The target was a thioesterase from Rhodococcus.

Target sequence: MFERWRAVYDPKPWREVRPPRPVTIDVSAAMAHHGGRAANDLPLRVRAEGLDLDVQVPGLLHAWARTSRGEWLASCTFTIPTGNKLGSLEVTHWCPAAAVTAADQA

Starting nanobody, numbered sequentially along its chain: QLQLVESGGGLVQAGGSLRLSCTASGSTYLMGWFRQGPGKEREFVASIVVSSGLTYYVDSVKGRFTISRDNAKNTLYLQMNSLKSEDTAVYYCAAYTGPSLFGEPHWGKGTRVTVSS

Every structure and binding outcome here was predicted by computation, not measured.

The first mutant combined Y29F in CDR1 with S47M and Y56F on either side of CDR2, and modelling suggested that recognition of the target stayed about the same. The starting nanobody had no reliable pose for comparison. In the mutant, F29 lay against target D104, M47 against target P22, and F56 against target P58 and A103. These contacts brought no clear advantage, and the starting design remained the parent.

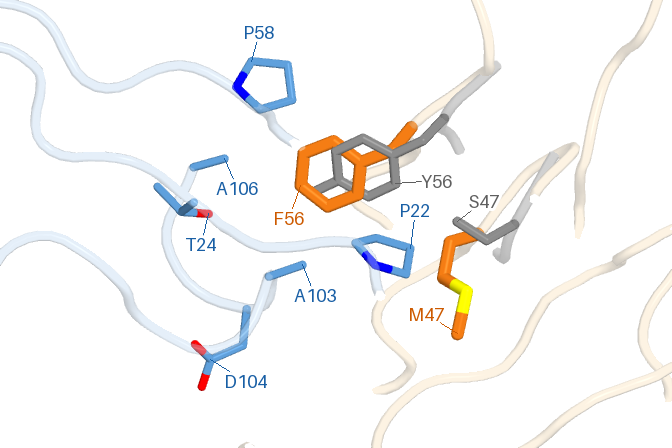
Y56F and S47M near target P22, P58 and A103, with old side chains in gray, new ones in orange and target residues in blue. Here and below, any dashes link polar atoms that lie close in one sampled model; some don't hold up in repeat predictions, and the text doesn't count them.

The predicted outcome of L101F, in CDR3, was a loss of engagement. Neither parent nor mutant could be placed on the target with confidence, so no contact explained why an aromatic ring fared worse than leucine here.

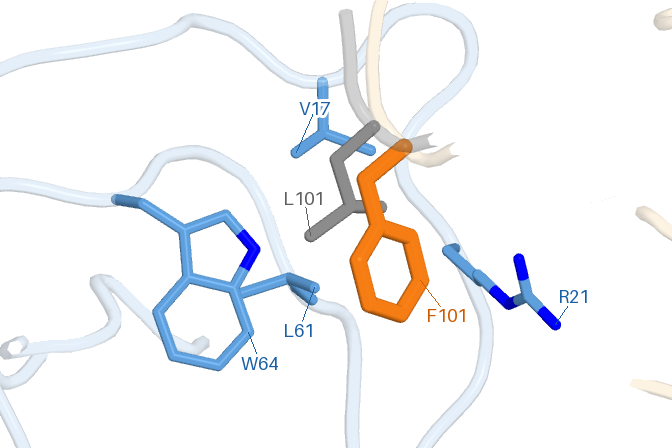
L101F near target R21, L61 and W64, with the parent laid onto the mutant's pose.

For S51Y in CDR2, Y56W just beyond it and Y96W in CDR3, predicted binding improved relative to the parent. A defined pose now emerged, with W56 against target strand residues P22, V23 and P58, and W96 against target R21 and P22. Y51 had no consistent partner. Broad indole rings suit proline rings and the flat face of arginine, which may explain the gain, although the three substitutions were not separated here. This mutant became the parent.

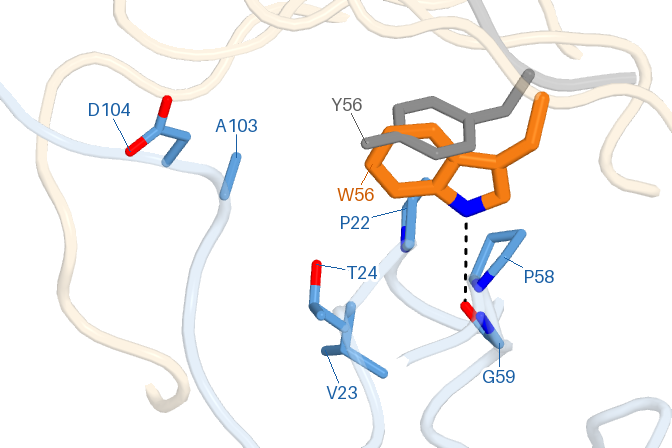
Y56W beside target P22, V23 and P58.

The mutant carrying V49Y in CDR2, with W56Y and W96Y, was predicted to be a far weaker binder than the parent. Beforehand, V49 had touched target A103, and the two tryptophans had covered the patch around target P22. Afterwards there was no dependable pose. Shrinking both rings was a plausible cause, but V49Y could also have contributed.

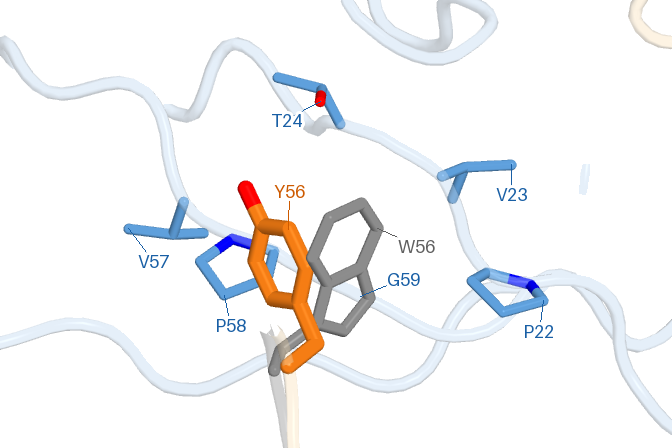
W56Y near target P22, V23 and P58, with the mutant laid onto the parent's pose.

Modelling suggested that W96Y alone greatly hindered recognition. The parent's W96 had rested on target R21 and P22, whereas the tyrosine mutant could not be placed reliably. This parent apparently needed the larger ring, and its removal could have been enough to account for the preceding result.

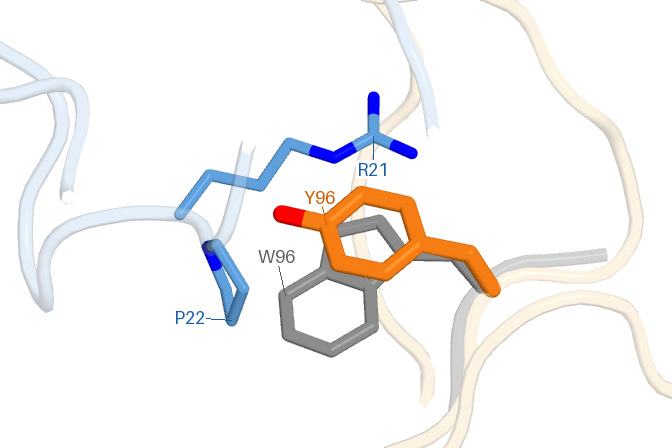
W96Y beside target R21 and P22, with the mutant laid onto the parent's pose.

The computed result of L30I in CDR1, with S100A and L101W in CDR3, was a large loss of engagement. In the parent, L30 touched target P22, the S100 backbone hydrogen-bonded to target R21, and L101 sat among target R21, W64, V100, T101 and A102. The mutant's pose was uncertain. Tryptophan may have crowded the leucine's site, though either of the other substitutions could have altered a loop's shape.

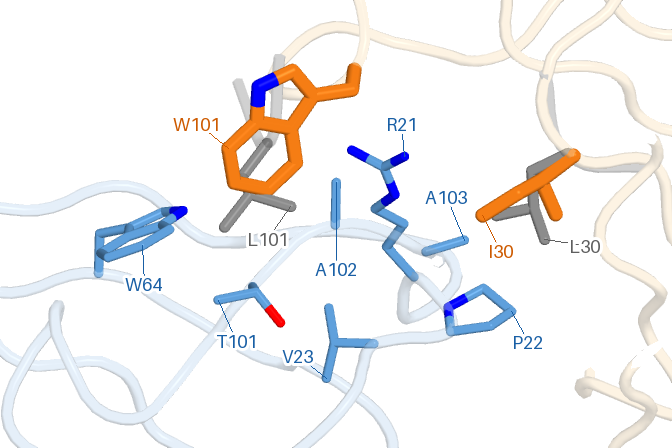
L101W and L30I near target P22, W64 and A102, with the mutant laid onto the parent's pose.

With L30I, W56Y and the CDR3 substitution P99G, predicted binding weakened. The parent's L30 and W56 had shared target P22, while P99 only grazed target R21 and A102. No convincing pose remained. A smaller ring or a more flexible loop might have been responsible, but the effects could not be separated.

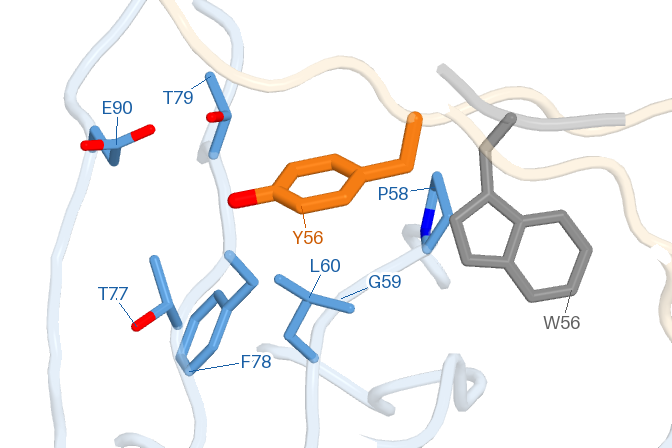
W56Y near target P58, G59 and L60.

The F102E mutant, altered in CDR3, was expected to bind far more weakly than the parent. F102 had lain against target R15 and W64, with a hydrogen bond from its backbone to that arginine. Glutamate might seem a natural partner for arginine, yet the mutant had no trustworthy pose. The nearby charge probably could not compensate for losing the ring.

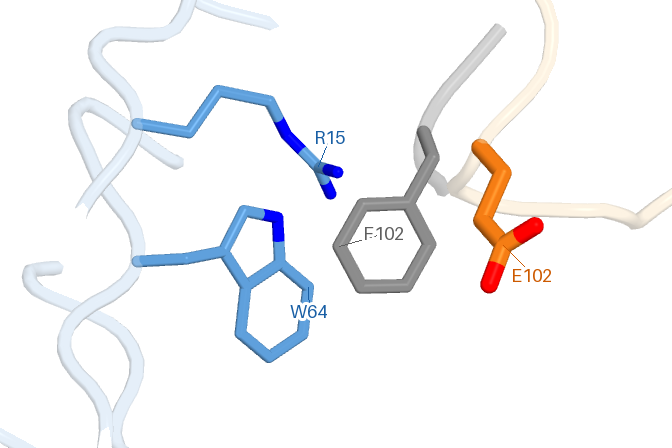
F102E beside target R15 and W64.

The calculations suggested that L30W hindered recognition. Leucine had fitted against target P22, and with tryptophan the binder's placement became uncertain. Binder S47, W56 and W96 already surrounded that proline, so there may have been little room for another large side chain.

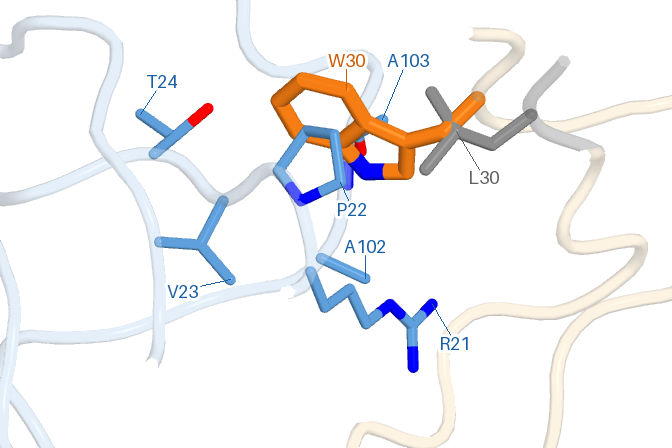
L30W near target R21, P22 and V23.

The predicted consequence of L30Y, W96Y and F102I was a large loss. These substitutions disturbed both the patch at target R21 and P22 and the one at target R15 and W64, leaving no reliable pose. Because W96Y had been very costly alone, the result said little about the other two.

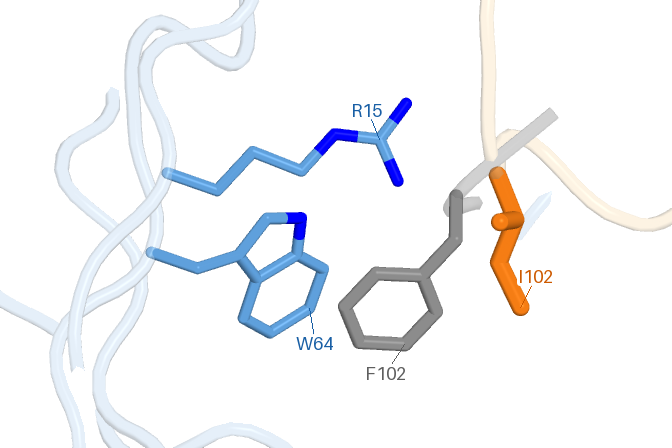
F102I beside target R15 and W64, with the mutant laid onto the parent's pose.

For W56N, W96D and F102W together, computed binding fell far below the parent's. The tryptophans that had covered target R21, P22, V23 and P58 gave way to small polar groups, while the ring beside target R15 and W64 grew. The pose was no longer well defined. Lost nonpolar contact was a likely reason, though no single substitution could be blamed.

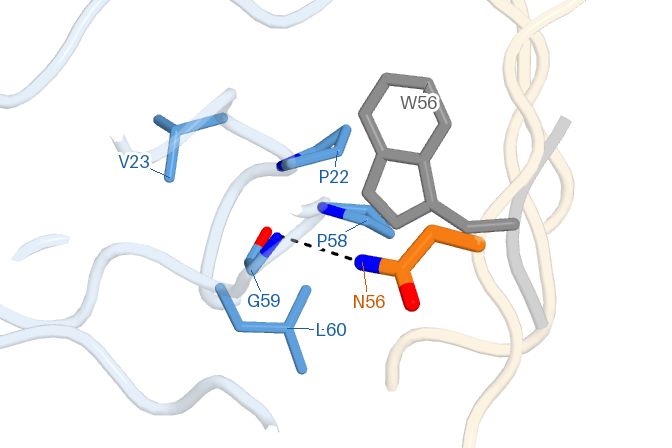
W56N near target P22, V23 and P58.

The S100R mutant was modelled as a far weaker binder than the parent. S100 had hydrogen-bonded to target R21 through its backbone, which arginine could in principle also do, but the mutant found no dependable pose. A long, positive side chain next to a target arginine may have caused both crowding and repulsion.

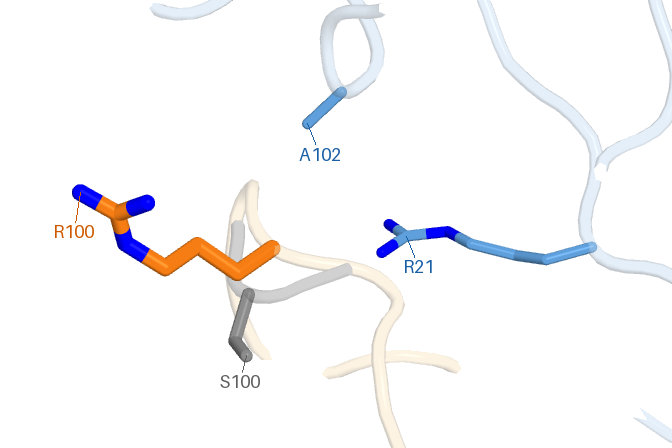
S100R near target R21 and A102, with the mutant laid onto the parent's pose.

Modelling suggested that S47T made little difference to recognition. Threonine touched target P22 as serine had, so its extra methyl group appeared to be tolerated. Elsewhere V49 gained contact with target D104, while L30 lost target P22 and W56 lost target V23. The parent kept its serine.

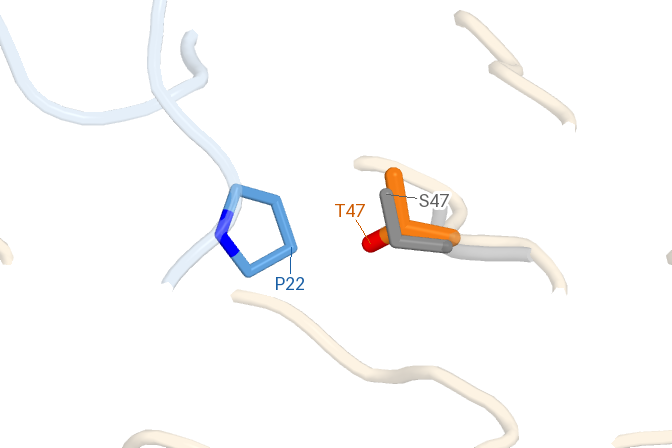
S47T beside target P22.

The predicted outcome of V49Y and W56Y, together with G103A in CDR3, was an improvement. Where V49 had touched only target A103, Y49 lay along target loop residues A102 to D104 and hydrogen-bonded to the backbone of target A102. Position 56 shifted from target P22, V23 and P58 to target P58, G59 and L60. Binder Y29 also gained hydrogen bonds to the backbone of target A102 and D104. Tyrosine plausibly suited this loop by offering both a ring and a hydroxyl. Binder G103 had brushed target R15, whereas its alanine replacement made no lasting contact. All three substitutions passed into the new parent.

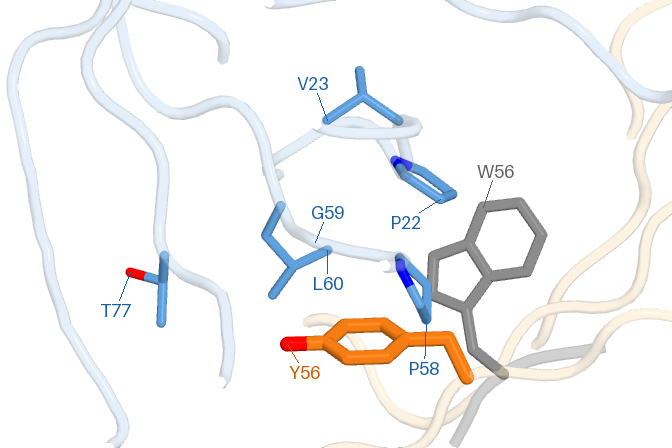
W56Y among target P22, V23, P58, G59 and L60.

When W96Y was made in this parent, predicted binding was essentially unchanged. Tyrosine met target R21 and P22 just as tryptophan had, and W96 was retained. Notably, this mutant differed from the much poorer V49Y, W56Y and W96Y mutant only by G103A, which pointed to a benefit from that alanine. Contacts did not explain it, but replacing a flexible glycine may have steadied CDR3 enough to tolerate the smaller ring.

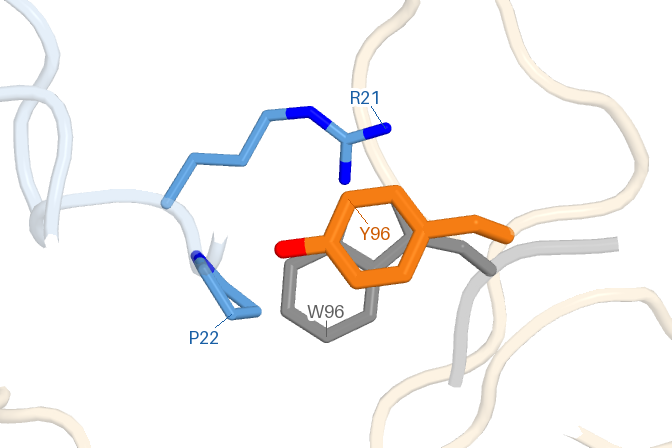
W96Y beside target R21 and P22.

The P99T mutant was predicted to be a far stronger binder than the parent. Local contacts offered little explanation: proline had grazed target R21 and A102, and threonine only grazed the latter. Elsewhere Y49 gained a hydrogen bond to the backbone of target T24, and framework K62 formed a salt bridge with target E90. Y29 lost its hydrogen bonds to the target loop and its contact with target D104. Releasing proline's backbone constraint may have let the whole binder settle differently. This mutant became the parent.

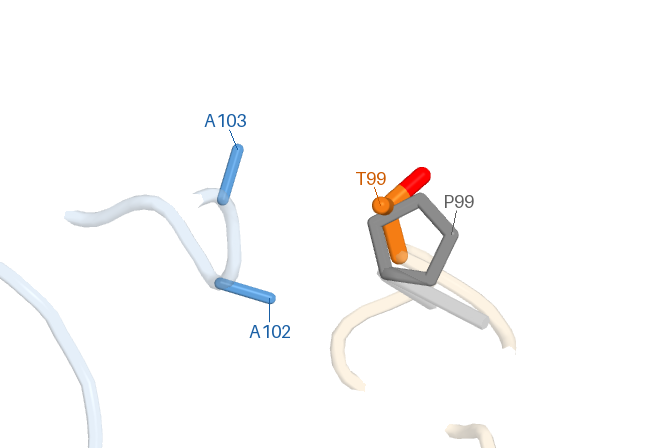
P99T near target A102 and A103.

The calculations suggested that Y29A hindered recognition. Tyrosine had rested on target A102, whereas alanine scarcely reached target A103. Y49 also lost its hydrogen bond to target A102, and Y51 lost its hold on target D104, so the ring may have helped seat its neighbours along this loop. New contacts, including binder R42 against target P19, did not make up the difference.

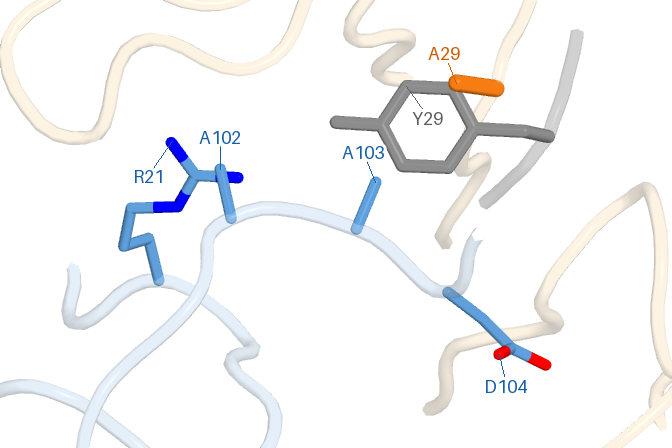
Y29A near target A102, A103 and D104.

The computed outcome of Y29Q, Y56L and L101F was no appreciable change. Q29 gave up target A102 and only brushed target D104, while L56 kept tyrosine's contacts with target P58, G59 and L60. F101 retained leucine's partners and also reached target V23 and L61. Nearby, Y49 exchanged its hydrogen bonds to target T24 for one to the backbone of target P22. Gains and losses may have cancelled, and the parent was kept.

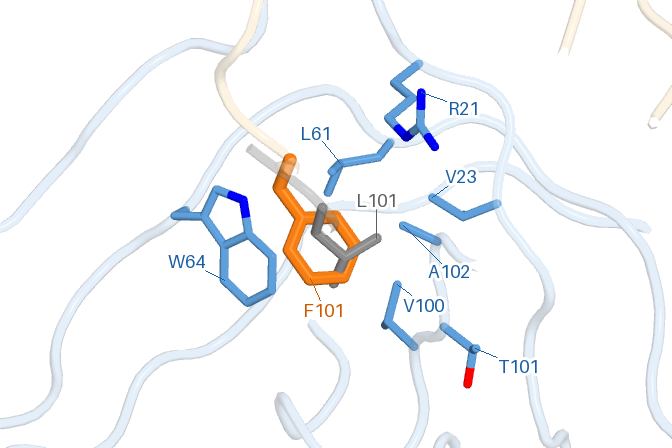
L101F among target V23, L61, W64, V100, T101 and A102.

For Y56H, predicted binding weakened relative to the parent. Histidine still touched target P58, G59 and L60, but Y49 lost its hydrogen bond to the backbone of target T24, and the salt bridge from K62 to target E90 disappeared. A new bridge from binder E104 to target R15 did not compensate. The smaller, more polar ring probably suited this nonpolar patch less well.

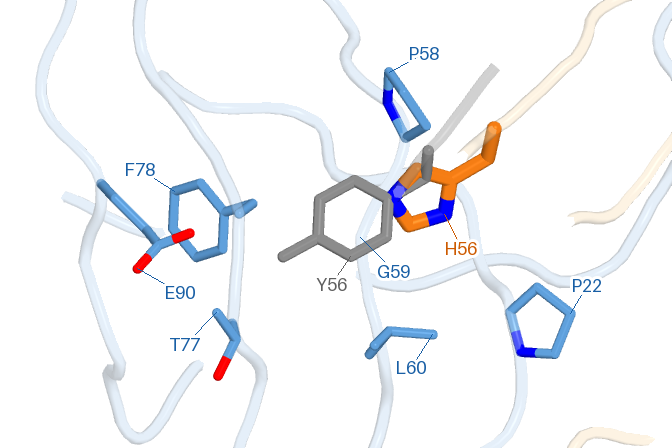
Y56H beside target P58, G59 and L60.

The best design overall was the P99T mutant, which differed from the start by V49Y, S51Y, Y96W, P99T and G103A. It was predicted to bind far better than the starting nanobody, with moderate confidence in its interface.

Final sequence: QLQLVESGGGLVQAGGSLRLSCTASGSTYLMGWFRQGPGKEREFVASIYVYSGLTYYVDSVKGRFTISRDNAKNTLYLQMNSLKSEDTAVYYCAAWTGTSLFAEPHWGKGTRVTVSS

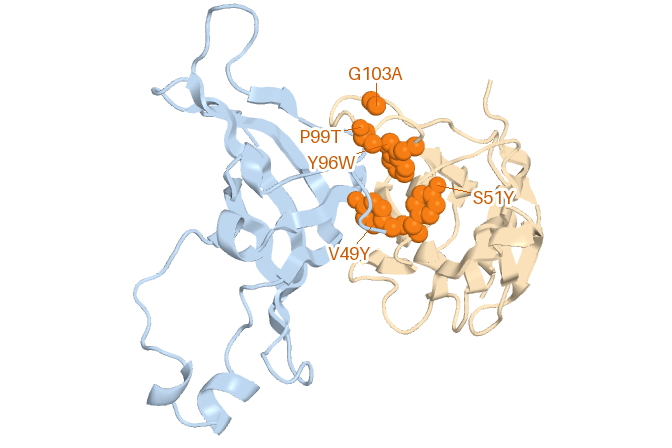
The whole final complex, with the target in pale blue, the binder in pale orange and side chains that differ from the start as orange spheres.

The predictions favored a binder that covered the target's nonpolar patches with hydrophobic side chains. Position 96 called for an aromatic ring against target R21 and P22, with tryptophan the safer choice and tyrosine tolerated when binder position 103 was alanine. Leucine at 30 and a small serine or threonine at 47 suited the space around the same proline. Tyrosine at 56 covered target P58 to L60, although tryptophan and leucine were each accommodated at that position in combinations. Binder L101 and F102 carried the contact with target W64, and phenylalanine at 101 gave mixed results.

Along the target loop from A102 to D104, the predictions favored a design with tyrosines at 29, 49 and 51, combining packing with hydrogen bonds. Salt bridges from binder E41 and K62 to target R18 and E90 completed the modelled interface. Threonine at 99 and alanine at 103 in the binder were preferred despite little direct contact, perhaps for their effect on CDR3. The substitutions to avoid were those that put glutamate at 102, arginine at 100, tryptophan at 30, alanine at 29 or histidine at 56.